The target is a tail assembly chaperone, possibly a single domain of it: MAKKFSIKRDPTFKATVNLPSPGQEPVPVEFTFKWMDRKELTKFNDDRYQFFVTKVPDYAKEEGVTGIDVAQFVIDYEVPQLRAIIAGWDIEEEFNDENLQALVEAGSELPAAIVNGYLASYDKAREGN

The starting binder is an antibody Fv: VH: EVQLQQSGAELVKPGASVKLSCTASGFTSTHYWMHWVKQRPEKGLEWIGRIKPDNGVTKYDPKFQDKATITADTSSNTAYLQLSSLTSEDTAVYYCAGEYSLWFQYWGQGTTLTVSS VL: DIQMTQSPASLSASVGETVTITCRASGNISFFLAWYQQKQGKSPQLLVYNANTLKDGVPSRFSGSGSGTQYSLKINSLQPEDFGSYYCQHNDQFPLTFGGGTKLEIK

Predicted starting complex, target first:
Amino acid sequence: MAKKFSIKRDPTFKATVNLPSPGQEPVPVEFTFKWMDRKELTKFNDDRYQFFVTKVPDYAKEEGVTGIDVAQFVIDYEVPQLRAIIAGWDIEEEFNDENLQALVEAGSELPAAIVNGYLASYDKAREGN
Amino acid sequence: EVQLQQSGAELVKPGASVKLSCTASGFTSTHYWMHWVKQRPEKGLEWIGRIKPDNGVTKYDPKFQDKATITADTSSNTAYLQLSSLTSEDTAVYYCAGEYSLWFQYWGQGTTLTVSS
Amino acid sequence: DIQMTQSPASLSASVGETVTITCRASGNISFFLAWYQQKQGKSPQLLVYNANTLKDGVPSRFSGSGSGTQYSLKINSLQPEDFGSYYCQHNDQFPLTFGGGTKLEIK
Repeated sequence: MAKKFSIKRDPTFKATVNLPSPGQEPVPVEFTFKWMDRKELTKFNDDRYQFFVTKVPDYAKEEGVTGIDVAQFVIDYEVPQLRAIIAGWDIEEEFNDENLQALVEAGSELPAAIVNGYLASYDKAREGN
Repeated sequence: EVQLQQSGAELVKPGASVKLSCTASGFTSTHYWMHWVKQRPEKGLEWIGRIKPDNGVTKYDPKFQDKATITADTSSNTAYLQLSSLTSEDTAVYYCAGEYSLWFQYWGQGTTLTVSS
Repeated sequence: DIQMTQSPASLSASVGETVTITCRASGNISFFLAWYQQKQGKSPQLLVYNANTLKDGVPSRFSGSGSGTQYSLKINSLQPEDFGSYYCQHNDQFPLTFGGGTKLEIK
């Protein structure tokens, strides 16, 4: 049966993200993501852009700030950013605050892949694939 | 276990200087930051500045740059806050706070400073 | 400088009620916000960091939320030990600033 389109969206949707690891094939992981409307998603993207383009370089210039300090600064942004978009995941560890922190600390490539997969879910729906 | 022990209450006259201390124990590394915070009942909490004990690098709120000097002595694990040219506006409780990862996880018990003629 | 506008300045509530305290930043602070609790005669204690992460040992009835310039602390099922003052604080840029505080009184 043909489905009718509704303007009202579910608060969450599922998408598969290929999580990278150095020297290994990416692993497909199903995430449950929180849906954002057009203005919310635009604000999310603008905040992310401002953080990496402006705030990270400004923090790195501060006297006494080391490479480890900068890495922690980025981690402290990425954890709440991911919590704002993730409602659940199909990873061996339970979805909770402790394991979200550990995921972000495990590698900078992981938060990037998840955000890119999240954003790509909106583009894929537009393309009709 | 991290503990911060502050020096005792001070009663001083206007125009004098005072040096408050905060002795740290239980830190396993020197890459933490030590902060000083002022609290007046009507003004809430105000950040004064910070120091990285291992290299002495400091940062101040501009409002306190001409009044506060933050130093540290790594041999005794002690940070200091010196306040000069004291006025009644400097009457407050002063806290030291230890920072890992941006946030003030450890607080001293506070030192009450009273500036009275 | 980033100014933190905290509201309400004081709040009275009964045990078992849910209360919300808010902080508005004058500019985007990118989740770099913490909530502290200060009981009378004691030092402040960290409750929530990075906007929405509970410090270990903090009861789950506390929660933080928000992004950009708007942040909230929510206390579900208020308990007698929750009375005291609450402060938000940003660490987005220097100088670090605190909200004006909220005095929570239990009826």

HC and LC mark the binder's heavy and light chains, numbered sequentially along each rather than by an antibody scheme. The site on the target is mostly helical, with aromatics (F51, F73, Y77) among charged residues (D47, K55, D69, D76, R83), and includes a loop from E62 to T66. The LC lies mainly against the helices, while CDR-H2 faces the loop. All structures and binding outcomes here are predictions, with no measurements behind them.

## Candidate 1: LC S30D and LC F94L

The predicted affinity of this variant comes out far behind the starting design, our first incumbent. LC S30 hydrogen-bonds to target K55 and rests against Y77, while LC F94 leans on target E62. The variant yields no reliable model, so neither substitution can be singled out.

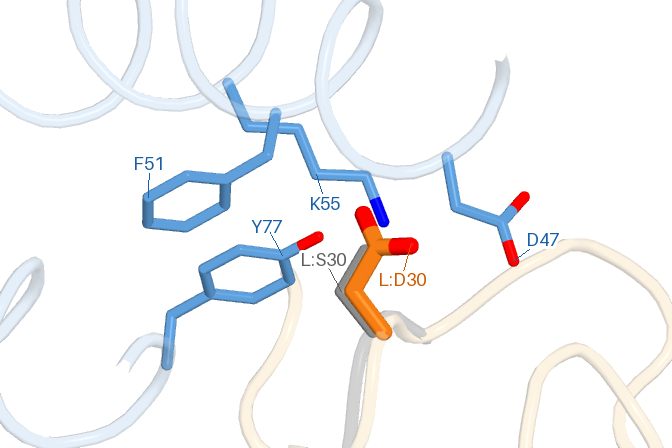
LC S30D laid onto the earlier pose near target D47, F51, K55 and Y77, with the old side chain gray, the new one orange and target residues blue. Only one of the repeated predictions is pictured each time, with dashes for its possible hydrogen bonds; the text follows the consensus of the predictions, so the two can differ.

## Candidate 2: LC T53Q

With LC T53Q, the binder is predicted to be comparable to the incumbent. This CDR-L2 threonine hydrogen-bonds to target R83; the longer glutamine lies against V79 instead. LC N52 also loses its bond to R83 and picks up target P80. New packing may offset the lost bonds, and threonine stays.

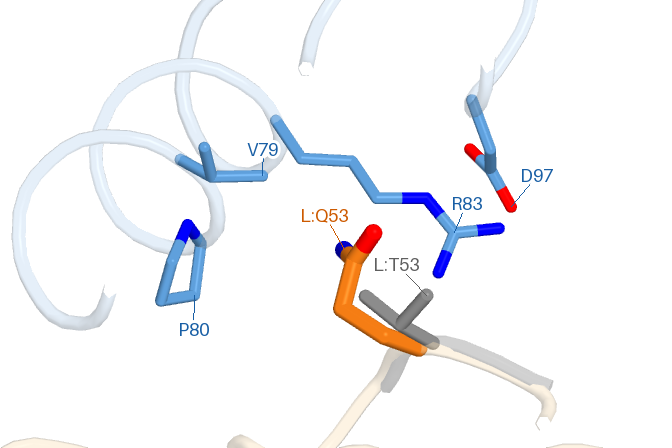
LC T53Q with target V79, P80, R83 and D97.

## Candidate 3: LC N52A

LC N52A seems favorable to predicted binding, and this variant becomes the incumbent. Alanine gives up the asparagine's hydrogen bond to target R83 but still sits against that residue. Perhaps the bond does not repay the cost of stripping water from the amide.

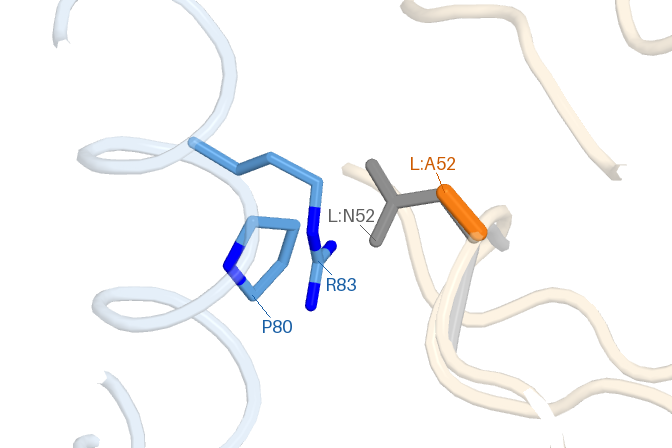
LC N52A with target P80 and R83.

## Candidate 4: HC R50K and LC N50D

This pair's computed affinity falls far behind the incumbent's. LC N50 hydrogen-bonds to target D76, so aspartate there would confront another acid. In a shifted pose, it instead makes a backbone hydrogen bond with target K43, yet still lies near a like charge, D47. HC K50 forms a salt bridge with target E62, and HC K59 loses its own.

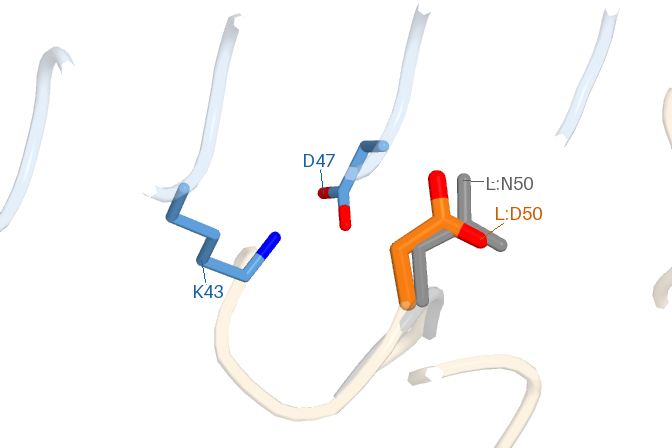
LC N50D near target K43 and D47, with the old binder laid onto the new pose.

## Candidate 5: LC F94L

LC F94L alone gives a weaker predicted binder than the incumbent. The CDR-L3 phenylalanine rests on target E62, which leucine only grazes. HC K59 also loses its packing against E62, and LC N28 its bond to target Q50. The broad ring probably supports this edge of the interface better.

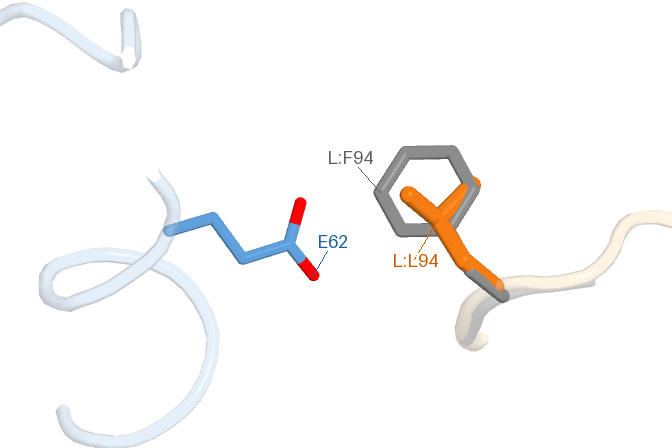
LC F94L with target E62.

## Candidate 6: HC K52E and HC S101R

Together these appear strongly unfavorable to predicted binding. In the incumbent, HC K52 pairs with target D69, and HC S101 hydrogen-bonds to target Q72 and D76. No dependable pose emerges. Charge reversal beside D69 is a plausible cause, though the long arginine may also fit poorly.

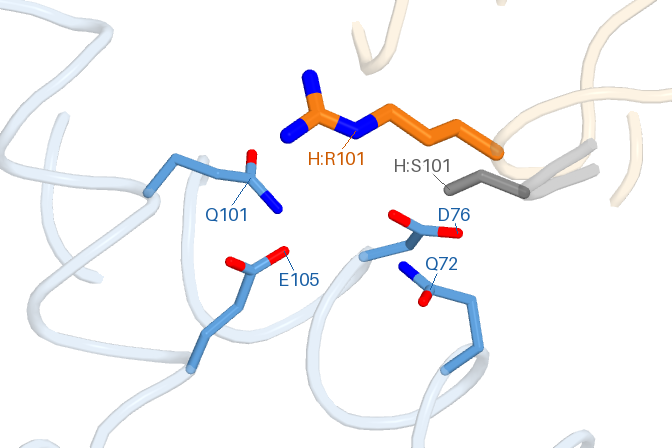
HC S101R laid onto the earlier pose near target Q72, D76, Q101 and E105.

## Candidate 7: HC R50K

Set against the incumbent, HC R50K comes out behind in modelled affinity. Arginine only brushes target E62 and V65, whereas lysine forms a salt bridge with E62. But the pose shifts: HC K59 loses E62 and HC W33 leaves target G64, although HC H31 gains target I68. The new bridge apparently displaces a better arrangement. Candidate 4's larger drop suggests that LC N50D adds its own penalty.

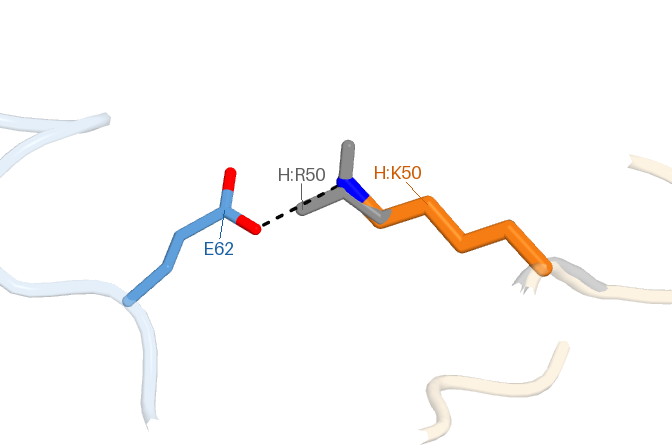
HC R50K near target E62, with the old binder laid onto the new pose.

## Candidate 8: LC N28E and LC F31W

This binder is predicted to be far weaker than the incumbent. In CDR-L1, N28 hydrogen-bonds to target D47, Q50 and K55, while F31 covers target Y77, P80 and Q81. Glutamate could repel D47 and tryptophan could crowd the helix, but without a trustworthy pose both remain conjectures.

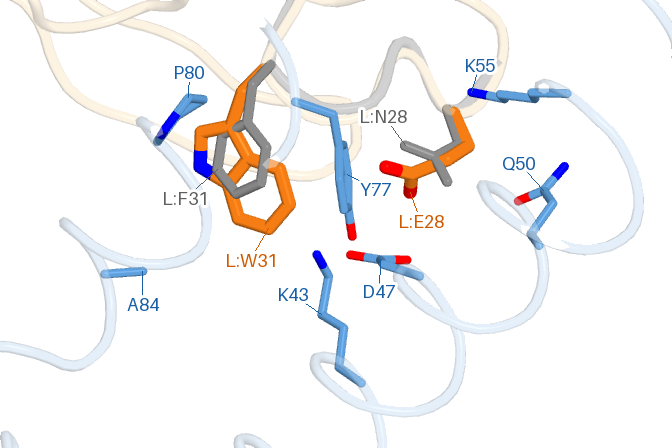
LC F31W and LC N28E laid onto the earlier pose near target D47, Q50, K55, Y77 and P80.

## Candidate 9: HC S101H

HC S101H looks favorable to computed binding and is carried forward. The CDR-H3 histidine keeps the serine's hydrogen bond and packing with target Q72. The bond to D76 is absent in this model, as is the salt bridge from HC K52 to target D69. The contacts alone do not explain the gain.

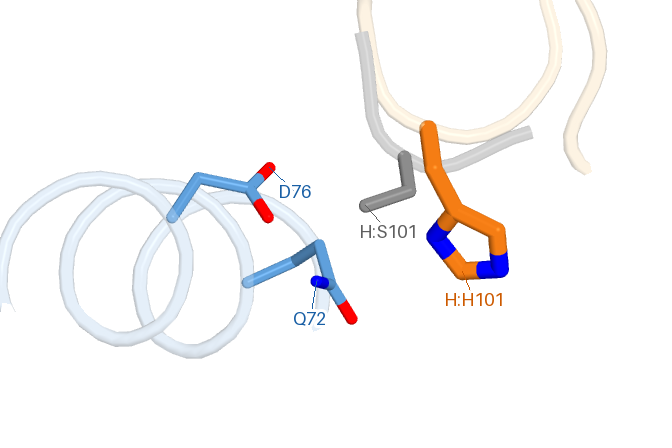
HC S101H with target Q72 and D76.

## Candidate 10: HC H31N and HC W103F

Predicted affinity comes out ahead, making this variant the incumbent. Neither position touches the target consistently, before or after. Elsewhere, HC K52 regains target D69 and bonds to the G64 backbone, and HC V57 settles against G64, while HC H101 loses its packing with target Q72. The effect is probably indirect and cannot be assigned to either substitution.

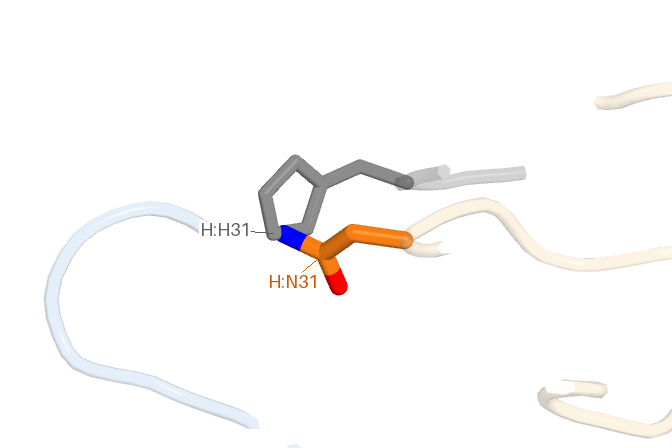
HC H31N, with no target residue close enough to draw.

## Candidate 11: LC F32W

LC F32W gives a far weaker predicted binder than the incumbent. The phenylalanine nests among target F51, F73, D76 and Y77, and with tryptophan no convincing complex forms. The larger indole probably overfills this mostly aromatic niche.

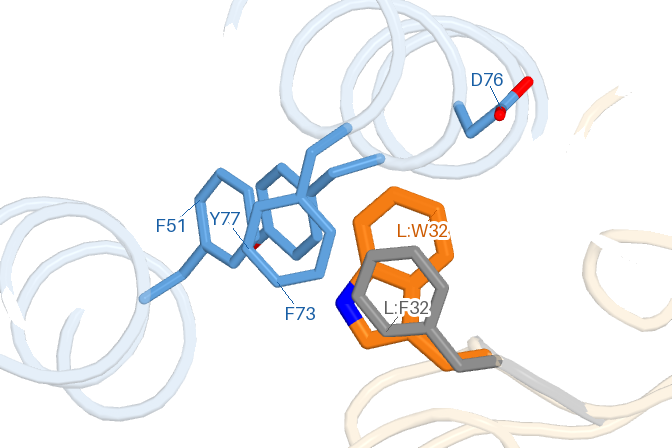
LC F32W laid onto the earlier pose near target F51, F73, D76 and Y77.

## Candidate 12: LC N28L and LC F31Y

These substitutions appear highly unfavorable to modelled binding. Leucine keeps the backbone hydrogen bond with target K55 but cannot make the amide's bonds to D47 and Q50, though LC S30 picks up D47. Tyrosine retains the phenylalanine's contacts with target Y77, P80 and Q81. The lost amide is the likelier cause, but the added hydroxyl is not tested separately.

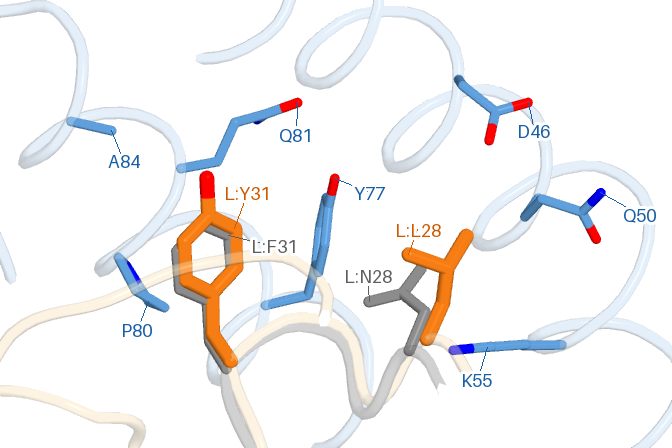
LC F31Y and LC N28L with target Q50, K55, Y77, P80 and Q81.

## Candidate 13: HC Y100P and LC N91G

This variant moves ahead in predicted affinity and takes over as incumbent. HC position 100 has no lasting target contact either way, and LC G91 only skims target F73. However, HC W33 now reaches target V65, and HC L102 reaches Y59. Proline may stiffen CDR-H3 and glycine may make room, but their contributions cannot be separated.

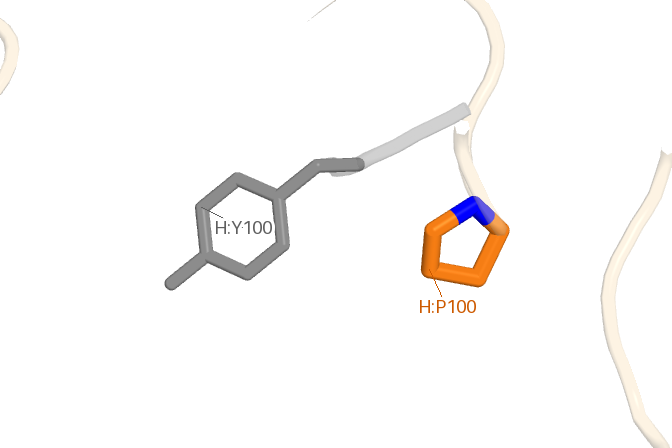
HC Y100P with the old binder laid onto the new pose and no target residue close enough to draw.

## Candidate 14: HC H101N and LC N50I

With this pair, the binder is expected to be far weaker than the incumbent. HC H101, by now bonded to both target Q72 and D76, gives way to an asparagine that bonds to Y59 and the D69 backbone instead. Isoleucine keeps LC N50's packing against target D76 and P80 but cannot hydrogen-bond. D76 thus loses polar partners from both chains, a plausible cost.

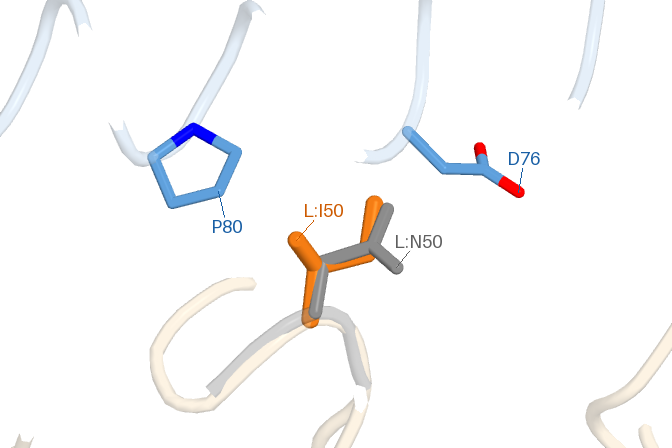
LC N50I with target D76 and P80.

## Candidate 15: HC H101V and LC I29Q

The combination seems strongly unfavorable to predicted binding, and no reliable pose is found. Valine cannot reproduce the histidine's bonds to target Q72 and D76. LC I29 hardly meets target K55 and may mainly support CDR-L1, a role glutamine could upset. Either substitution could be responsible.

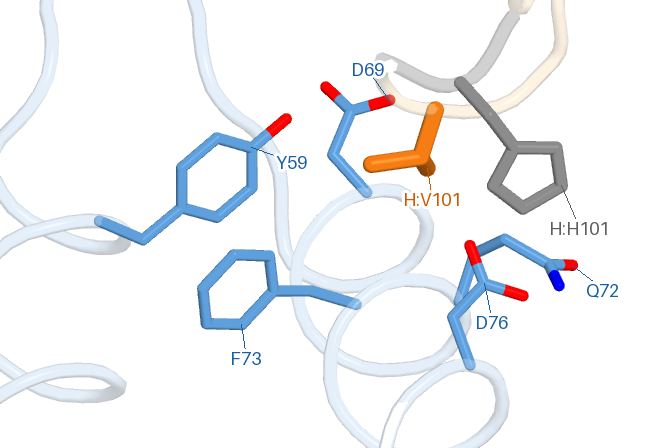
HC H101V with target Y59, D69, Q72, F73 and D76.

## Candidate 16: HC K52E

The computed affinity of HC K52E comes out far behind the incumbent's, with no credible pose. The lysine hydrogen-bonds to the backbone of target G64 and, in some earlier models, pairs with D69. Glutamate cannot donate that bond and would probably repel D69. This substitution alone could account for candidate 6.

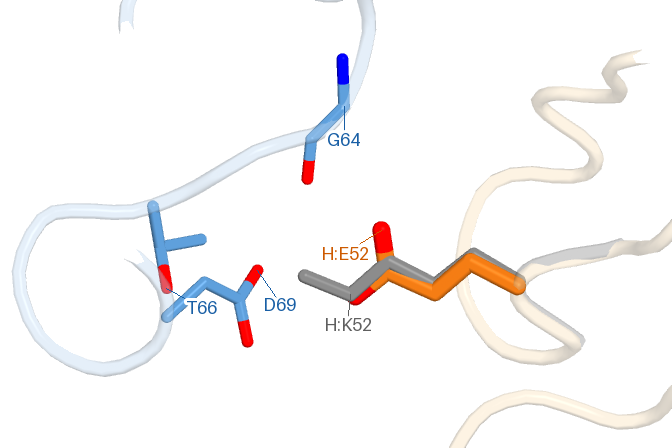
HC K52E laid onto the earlier pose near target G64, T66 and D69.

## The final design

The best design is candidate 13, predicted to bind far better than the start. It carries HC H31N, Y100P, S101H and W103F, with LC N52A and N91G: VH: EVQLQQSGAELVKPGASVKLSCTASGFTSTNYWMHWVKQRPEKGLEWIGRIKPDNGVTKYDPKFQDKATITADTSSNTAYLQLSSLTSEDTAVYYCAGEPHLFFQYWGQGTTLTVSS VL: DIQMTQSPASLSASVGETVTITCRASGNISFFLAWYQQKQGKSPQLLVYNAATLKDGVPSRFSGSGSGTQYSLKINSLQPEDFGSYYCQHGDQFPLTFGGGTKLEIK

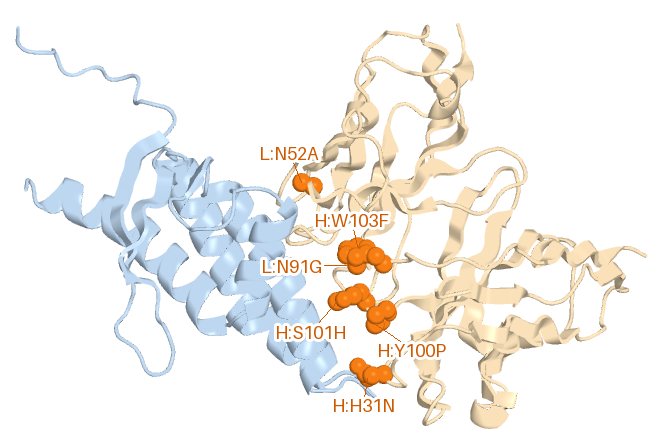
The whole final complex, with the target pale blue, the binder pale orange and side chains that differ from the start as orange spheres.

Against the target's helices, the predictions favor phenylalanine at LC 32, with polar partners around it: histidine at HC 101 for target Q72 and D76, and LC D92 for target K55. They also favor keeping LC N28, S30, F31 and N50, although these are only changed in pairs. Beside target R83, a small alanine suits LC 52, and LC 53 accepts threonine or glutamine.

At the target's loop, the models favor lysine at HC 52, phenylalanine at LC 94, and arginine at HC 50, which leaves target E62 to HC K59. Paired substitutions just outside the direct contacts also help, apparently by seating neighboring residues better. The changes to avoid are extra bulk in the aromatic niche, acids facing the target's aspartates, loss of the polar partners of D76, and a new salt bridge that displaces an existing one.